# Shaping an antibody against ApaG, one side chain at a time

Our target is ApaG, a small bacterial protein. The site we are looking at is a face of β-strands and the loops around it, where nonpolar side chains and exposed backbone lie among charged residues.

Here is the target: MVKTHEIARYECETRGVAVRVTPEFLDDQSDPDRQLYMWAYTIEIENRGDETVQLVSRYWLVTDGTGKIETVRGPGVVGEQPVLEPGQRYSYTSGSPLKTPSGFMRGSFEMSLASGSRFDAVIPAFSLDSPYDRTSVH

And here is our starting antibody Fv: VH: EVQLVQSGAEVKKPGSSVKVSCKASGGTIKVYAISWVRQAPGQGLEWMGVIYPLAGKTNYAQKFQGRVTITADESTSTAYMELSSLRSEDTAVYYCARAEGYISPLQYWGQGTLVTVSS VL: NFMLTQPHSVSESPGKTVTISCTRSSGSIGDYYVQWYQQRPGSAPTTVIYEDNKRPSGVPDRFSGSIDSSSNSASLTISGLKTEDEADYYCQSDPEDDTSRVFGGGTKLTVL

Folding the sequences together gives this model.
Amino acid sequence: MVKTHEIARYECETRGVAVRVTPEFLDDQSDPDRQLYMWAYTIEIENRGDETVQLVSRYWLVTDGTGKIETVRGPGVVGEQPVLEPGQRYSYTSGSPLKTPSGFMRGSFEMSLASGSRFDAVIPAFSLDSPYDRTSVH
Amino acid sequence: EVQLVQSGAEVKKPGSSVKVSCKASGGTIKVYAISWVRQAPGQGLEWMGVIYPLAGKTNYAQKFQGRVTITADESTSTAYMELSSLRSEDTAVYYCARAEGYISPLQYWGQGTLVTVSS
Amino acid sequence: NFMLTQPHSVSESPGKTVTISCTRSSGSIGDYYVQWYQQRPGSAPTTVIYEDNKRPSGVPDRFSGSIDSSSNSASLTISGLKTEDEADYYCQSDPEDDTSRVFGGGTKLTVL
Repeated sequence: MVKTHEIARYECETRGVAVRVTPEFLDDQSDPDRQLYMWAYTIEIENRGDETVQLVSRYWLVTDGTGKIETVRGPGVVGEQPVLEPGQRYSYTSGSPLKTPSGFMRGSFEMSLASGSRFDAVIPAFSLDSPYDRTSVH
Repeated sequence: EVQLVQSGAEVKKPGSSVKVSCKASGGTIKVYAISWVRQAPGQGLEWMGVIYPLAGKTNYAQKFQGRVTITADESTSTAYMELSSLRSEDTAVYYCARAEGYISPLQYWGQGTLVTVSS
Repeated sequence: NFMLTQPHSVSESPGKTVTISCTRSSGSIGDYYVQWYQQRPGSAPTTVIYEDNKRPSGVPDRFSGSIDSSSNSASLTISGLKTEDEADYYCQSDPEDDTSRVFGGGTKLTVL
């Protein structure tokens, strides 16, 4: 039995830090009559480099279906600042509400090296799609 | 609009535990962070901890580590805060609060639950 | 760990302007967002300022927030004071490691 191919994923790599995103529309957490559309997104971060890094902070740029942009900055992710040795992985899931049935997200994680040097690991732009968006699907 | 409805006031003896509930009506808790904040009589706001139900994560303020447990029941849209080894200084109004979006304003607050610890 | 220090009380007459300060003891106040909460007696807190200087819907534009990096402080300014503004006000900021939320000690605003 040969395993089937997985569907294409959103992935970027910056200085050996790979960031992969899997969005999922949460129909049971959404209410179109109240203009509430909810996604979960699962982030997988892998240190493919040869230096230990720590996730210090997050930066998000969230664009709704009207083109309105909201920025989000904060320390860590889900209350954590994971330290990743070479080859280590970290995964978390968080929610993203929109007032529109579609949009997209992009951003970066600020990473710190043991030296105290910092760099931004790119979060690939990913679409937030739903069955309620008549203009973009099919 | 989300409303957070908390369980009623409680009177407890020192050394016992209390478990306060926080039910979301007109909304959900699964995809949002739920914080617990307390306020002793005549005092300011003190953050106790948070649960991220979707991520399955909790964080507690260092002061409450080992005494506080925050849980969520997603099927009933209810969060719980349990505080053990109660002392008189734990007498306070206990609030649940839901953050909105990715940034930490505590947008929706429960009505508060008075817990009185008396000998 | 850090502390947020607020004056214990401030007072001012209707129609005037008051500023409530919030000074951070360590780390830069400008590195993480500051929120301001209003609490009337017997009620839960409500947000009046978020992300340093933004107002939620329904909060009058006479409420404003600012950051002063030189004094490592945030400020809530209320112009055109009304008697309904009489409340306790709390600033809030996050620690660098995102392990908690830190509130200031609160300021009782009296409108005379």

Every structure and outcome you will meet is computed, and none has been measured. Antibody residues carry H: or L: for the heavy or light chain, and target residues have no prefix. Numbering runs sequentially along each chain.

At the outset, the heavy chain's CDR-H1 loop lies against Q29 and M38, CDR-H2 covers V78 through E80, and CDR-H3 reaches V62 and V72. The light chain meets R73 and P75. We compare each candidate with the parent sequence, meaning the best design so far. Try calling each result as we go.

## 1. H:Y32D

We begin in CDR-H1, putting aspartate in place of a tyrosine that rests on M38. The candidate is predicted to bind more weakly. Its modelled placement is too uncertain to give new contacts, but a short, charged side chain is probably a poor substitute for an aromatic ring against methionine.

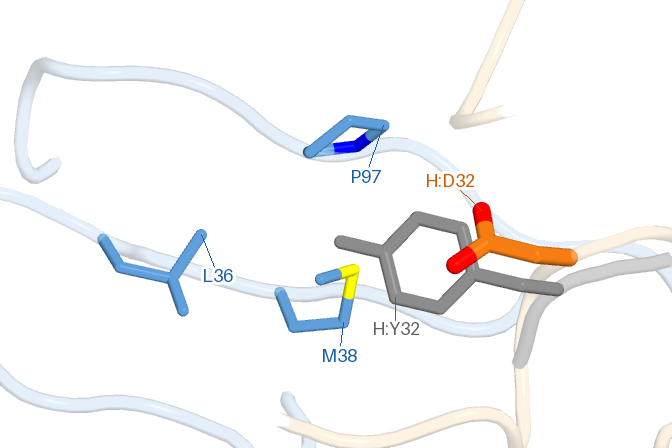
H:Y32D with target residues L36, M38 and P97; the old side chain is gray, the new one orange and the target's residues blue. Only one of the repeated predictions is pictured each time, with dashes for its possible hydrogen bonds; the text follows the consensus of the predictions, so the two can differ.

## 2. L:Y32R

Now cross to CDR-L1, where a tyrosine lying against P75 becomes arginine. This substitution is predicted to weaken binding, and no dependable arrangement of the complex emerges. Aromatic rings stack well on proline, and flexible arginine may not supply the same surface.

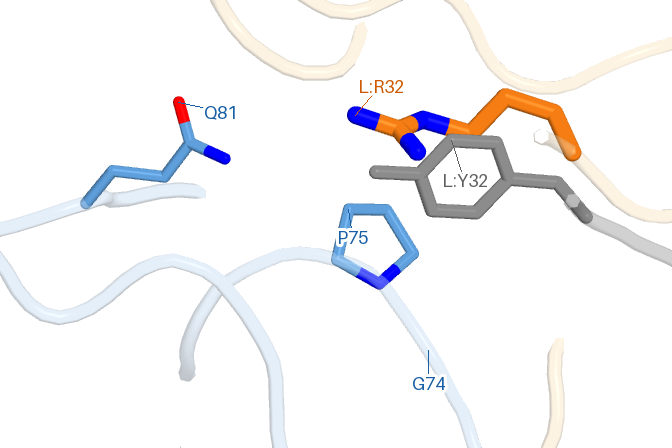
L:Y32R with target residues G74, P75 and Q81.

## 3. H:N59D

In CDR-H2, H:N59 touches G79 and hydrogen-bonds to its backbone. What happens with aspartate, which has nearly the same shape? The antibody is predicted to bind more weakly. We cannot trust its contacts, though one plausible cause is the new negative charge near the target's E80.

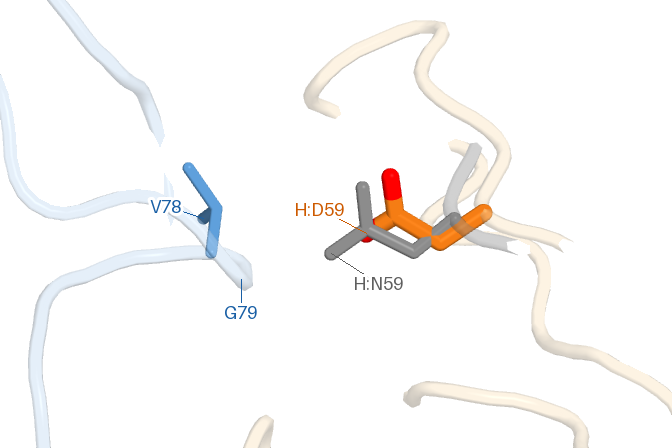
H:N59D with target residues V78 and G79.

## 4. H:A55W

Staying in that loop, we exchange an alanine that touches V78 for tryptophan. Predicted binding is weaker than for the parent sequence. Where the ring would settle is unclear, but a space that suits a methyl group may simply be too small for it.

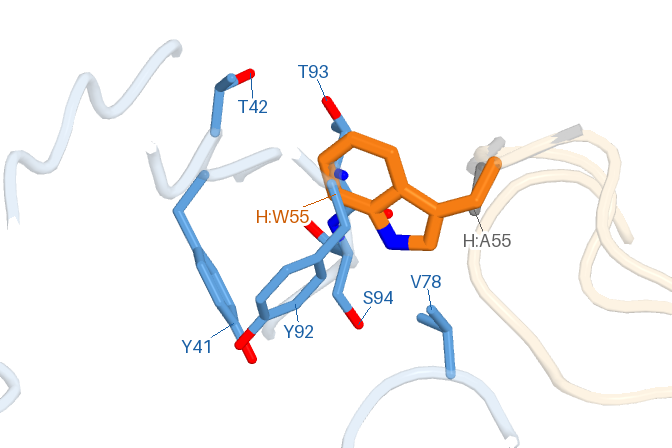
H:A55W, with the two designs superimposed, beside target residues V78, Y92, T93 and S94.

## 5. H:I103R

Next comes CDR-H3, where isoleucine sits against V72 and the candidate has arginine. It is predicted to bind more weakly, with no reliable docking geometry. Giving up a nonpolar partner for valine may cost more than arginine recovers in this sequence.

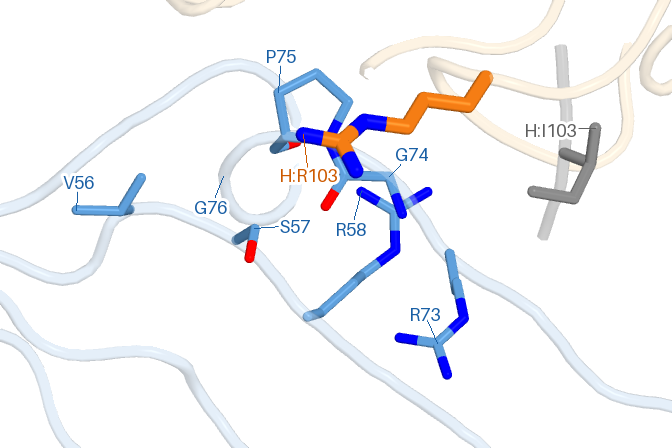
H:I103R, with the two designs superimposed, beside target residues R58, R73 and P75.

## 6. H:V31Q

Back in CDR-H1, a valine in contact with M38 becomes glutamine. The change is predicted to weaken binding. The model leaves glutamine's contacts unresolved, so we can only infer that methionine prefers a compact, nonpolar neighbour.

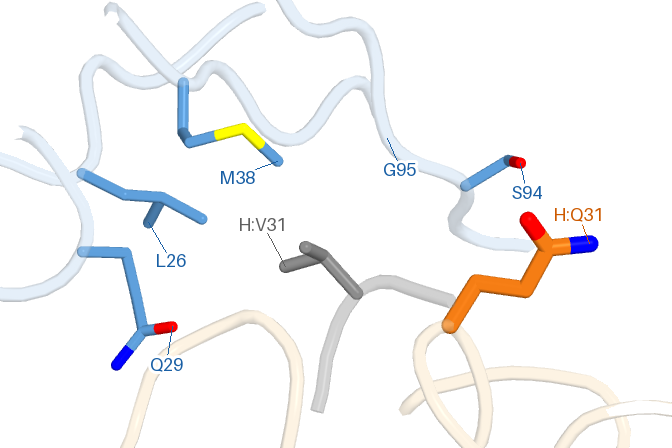
H:V31Q with target residues L26, Q29 and M38.

## 7. L:D98F

In CDR-L3, an aspartate leans on P75, and we try phenylalanine there. This candidate is predicted to bind more weakly, so the starting design remains our parent sequence. The complex is too uncertain to interpret, although the ring may be too bulky for this spot.

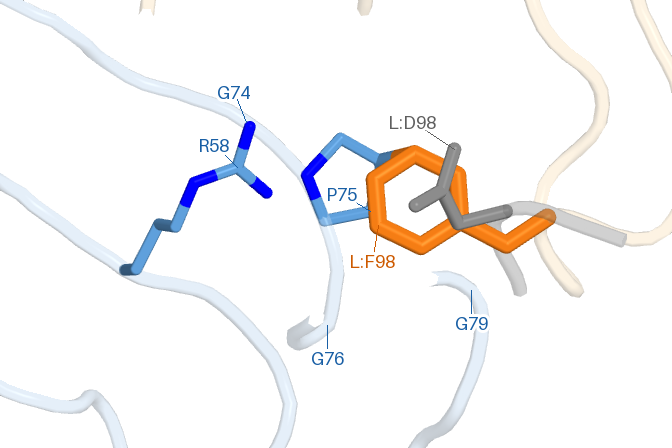
L:D98F with target residues P75, G76 and G79.

## 8. H:G101M

The glycine at H:101, in CDR-H3, has no consistent contact with the target. Suppose it becomes methionine. The candidate is predicted to bind far more tightly, and it becomes the parent sequence.

The methionine lies against S94. Elsewhere, H:V31 gains contact with Q29, and H:E100 with P97. The side chain probably fills empty space over the strand, and replacing glycine may also steady the loop.

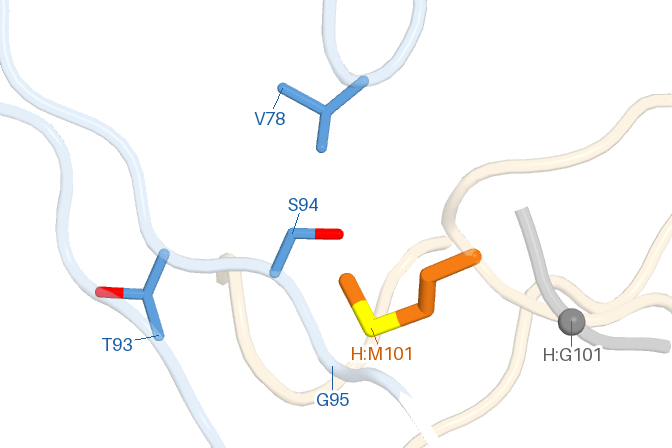
H:G101M, with the two designs superimposed, beside target residues V78, T93, S94 and G95.

## 9. H:M101H

Now that methionine on S94 is exchanged for histidine. The substitution is predicted to weaken binding, so methionine stays. Histidine only grazes Y41 and G95, while H:E100 loses P97 and H:Y102 loses a backbone hydrogen bond with R58. A rigid, polar ring apparently cannot seat the loop as a pliable, nonpolar chain does.

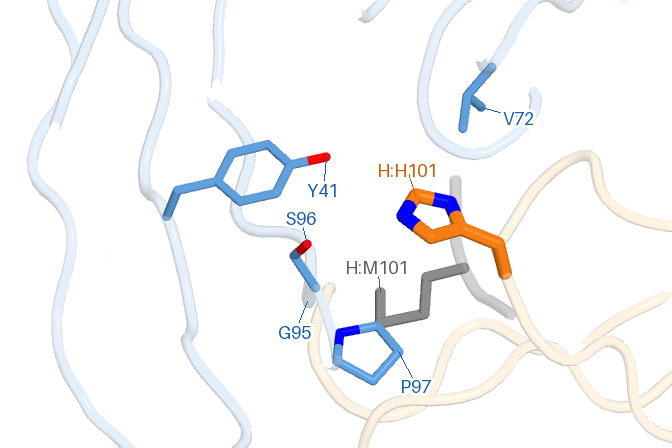
H:M101H, with the two designs superimposed, beside target residues Y41, G95 and P97.

## 10. L:D98S

We return to the CDR-L3 aspartate, which now touches P75, G79 and Q81, and make it serine. This candidate is predicted to bind more tightly, and we carry it forward.

Serine keeps only the contact with P75, so added packing does not explain the gain. Removing a negative charge near the loop bearing E80 may help. Phenylalanine removed that charge too, in an earlier parent sequence, which suggests that small size or polarity also matters.

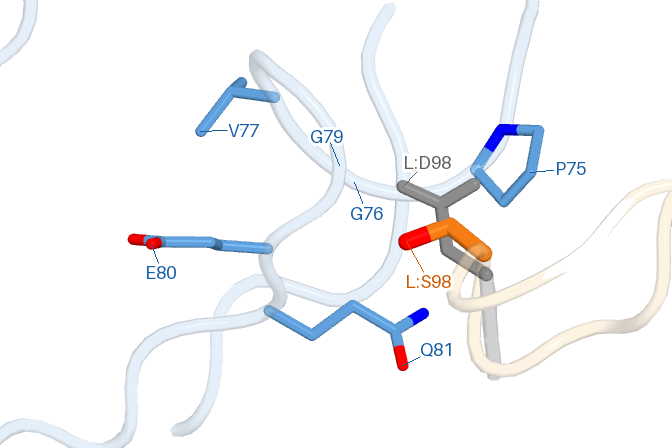
L:D98S with target residues P75, G79, E80 and Q81.

## 11. H:V31N

H:V31 now rests against both Q29 and M38. With asparagine in its place, the antibody is predicted to bind far more weakly, and we keep valine. No trustworthy structure tells us why. Still, both amides tried here have lost ground, consistent with a need for nonpolar contact with M38.

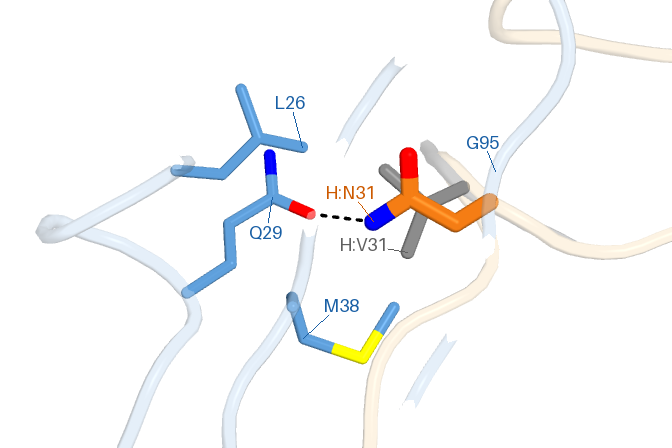
H:V31N with target residues L26, Q29 and M38.

## 12. H:I103R

The isoleucine at H:103 still touches V72, and we try arginine in the current parent sequence. It is predicted to strengthen binding, and the substitution is kept.

Arginine holds on to V72 and adds a salt bridge with E70, which probably explains the gain. Next door, H:Y102 picks up W60 and V62 while letting go of P97. Remember that this same substitution lost in candidate 5. H:G101M and L:D98S have arrived since and may help position the arginine, though we cannot separate their roles.

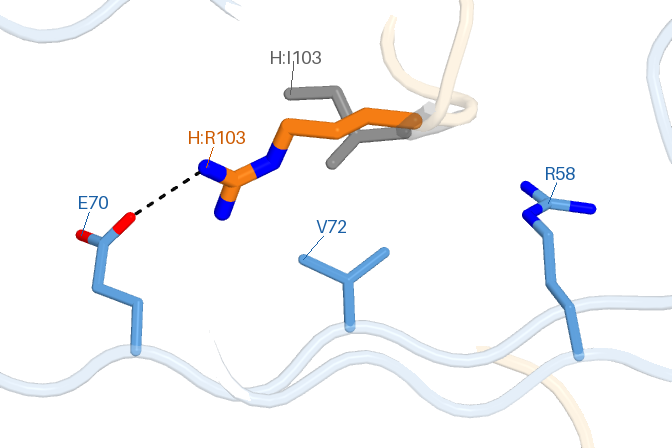
H:I103R with target residues R58, E70 and V72.

## 13. H:E100G

Also in CDR-H3, the glutamate lying against P97 becomes glycine. The candidate is predicted to bind more weakly and is set aside. Glycine makes no lasting contact with the target, so the likely cost is lost packing, perhaps along with a looser loop.

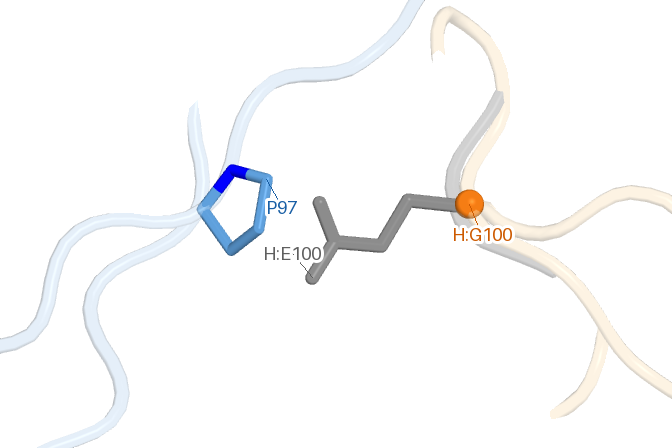
H:E100G with target residue P97.

## 14. H:N59P

Here proline replaces the CDR-H2 asparagine that touches G79 and bonds to its backbone. Predicted binding is essentially unchanged, and the parent sequence stands. Proline merely brushes V78 and G79, without the hydrogen bond. That bond therefore seems dispensable, which makes charge the likelier explanation for aspartate's earlier result.

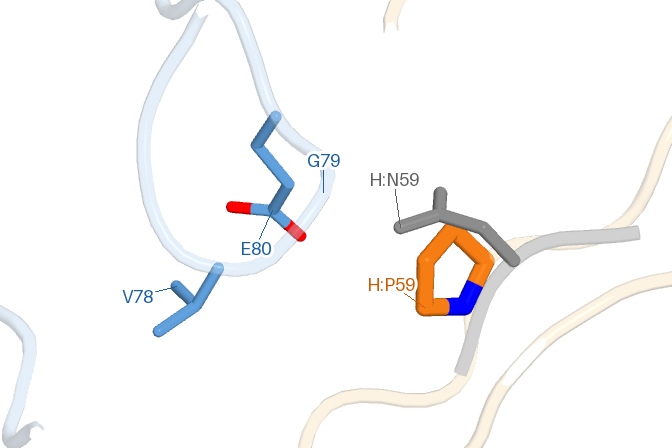
H:N59P with target residues V78, G79 and E80.

## 15. H:R103M

Consider methionine in place of the arginine that pairs with E70 and lies along V72. This is predicted to weaken binding, so arginine stays. Methionine preserves the V72 contact but loses the salt bridge, supporting the idea that the charge pair contributes in this setting.

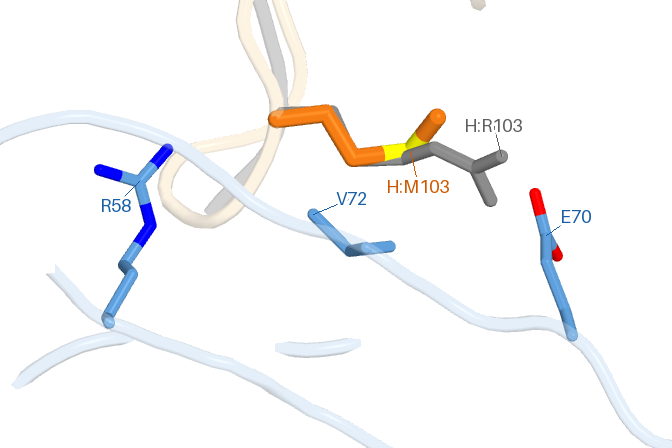
H:R103M with target residues R58, E70 and V72.

## What ApaG asks of a binder

The best design overall is candidate 12, carrying H:G101M/H:I103R/L:D98S. It is predicted to bind far more tightly than the start, and its interface is modelled with confidence.

Here is its sequence: VH: EVQLVQSGAEVKKPGSSVKVSCKASGGTIKVYAISWVRQAPGQGLEWMGVIYPLAGKTNYAQKFQGRVTITADESTSTAYMELSSLRSEDTAVYYCARAEMYRSPLQYWGQGTLVTVSS VL: NFMLTQPHSVSESPGKTVTISCTRSSGSIGDYYVQWYQQRPGSAPTTVIYEDNKRPSGVPDRFSGSIDSSSNSASLTISGLKTEDEADYYCQSDPEDSTSRVFGGGTKLTVL

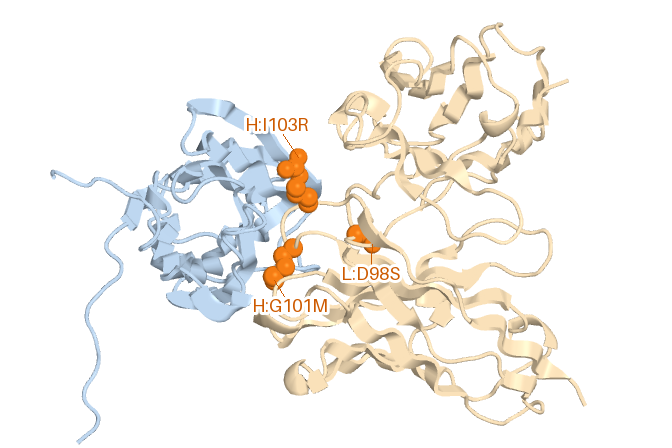
The whole final complex, with ApaG in pale blue, the antibody in pale orange and the side chains of H:G101M/H:I103R/L:D98S as orange spheres.

So what should you take away? The predictions favor a CDR-H3 that fits closely over the strands, with H:E100 on P97, a flexible, nonpolar H:M101 on S94, and H:R103 spanning V72 and E70. That arginine is favored only with the other two substitutions in place, as far as these candidates show. H:Y102, which we never varied, lies among W60, V62, V72 and S96.

Around this core, the predictions favor nonpolar H:V31 and aromatic H:Y32 on M38, aromatic L:Y32 on P75, a small residue at H:55 beside V78, and a small, neutral one at L:98. H:59 accepts either asparagine or proline.

They argue against amides at H:31, charged replacements for H:Y32 or L:Y32, large rings at H:55 or L:98, and aspartate at H:59 or L:98, near the E80 loop. In CDR-H3, they disfavor histidine at H:101 and glycine at either H:100 or H:101, where a side chain can reach the target.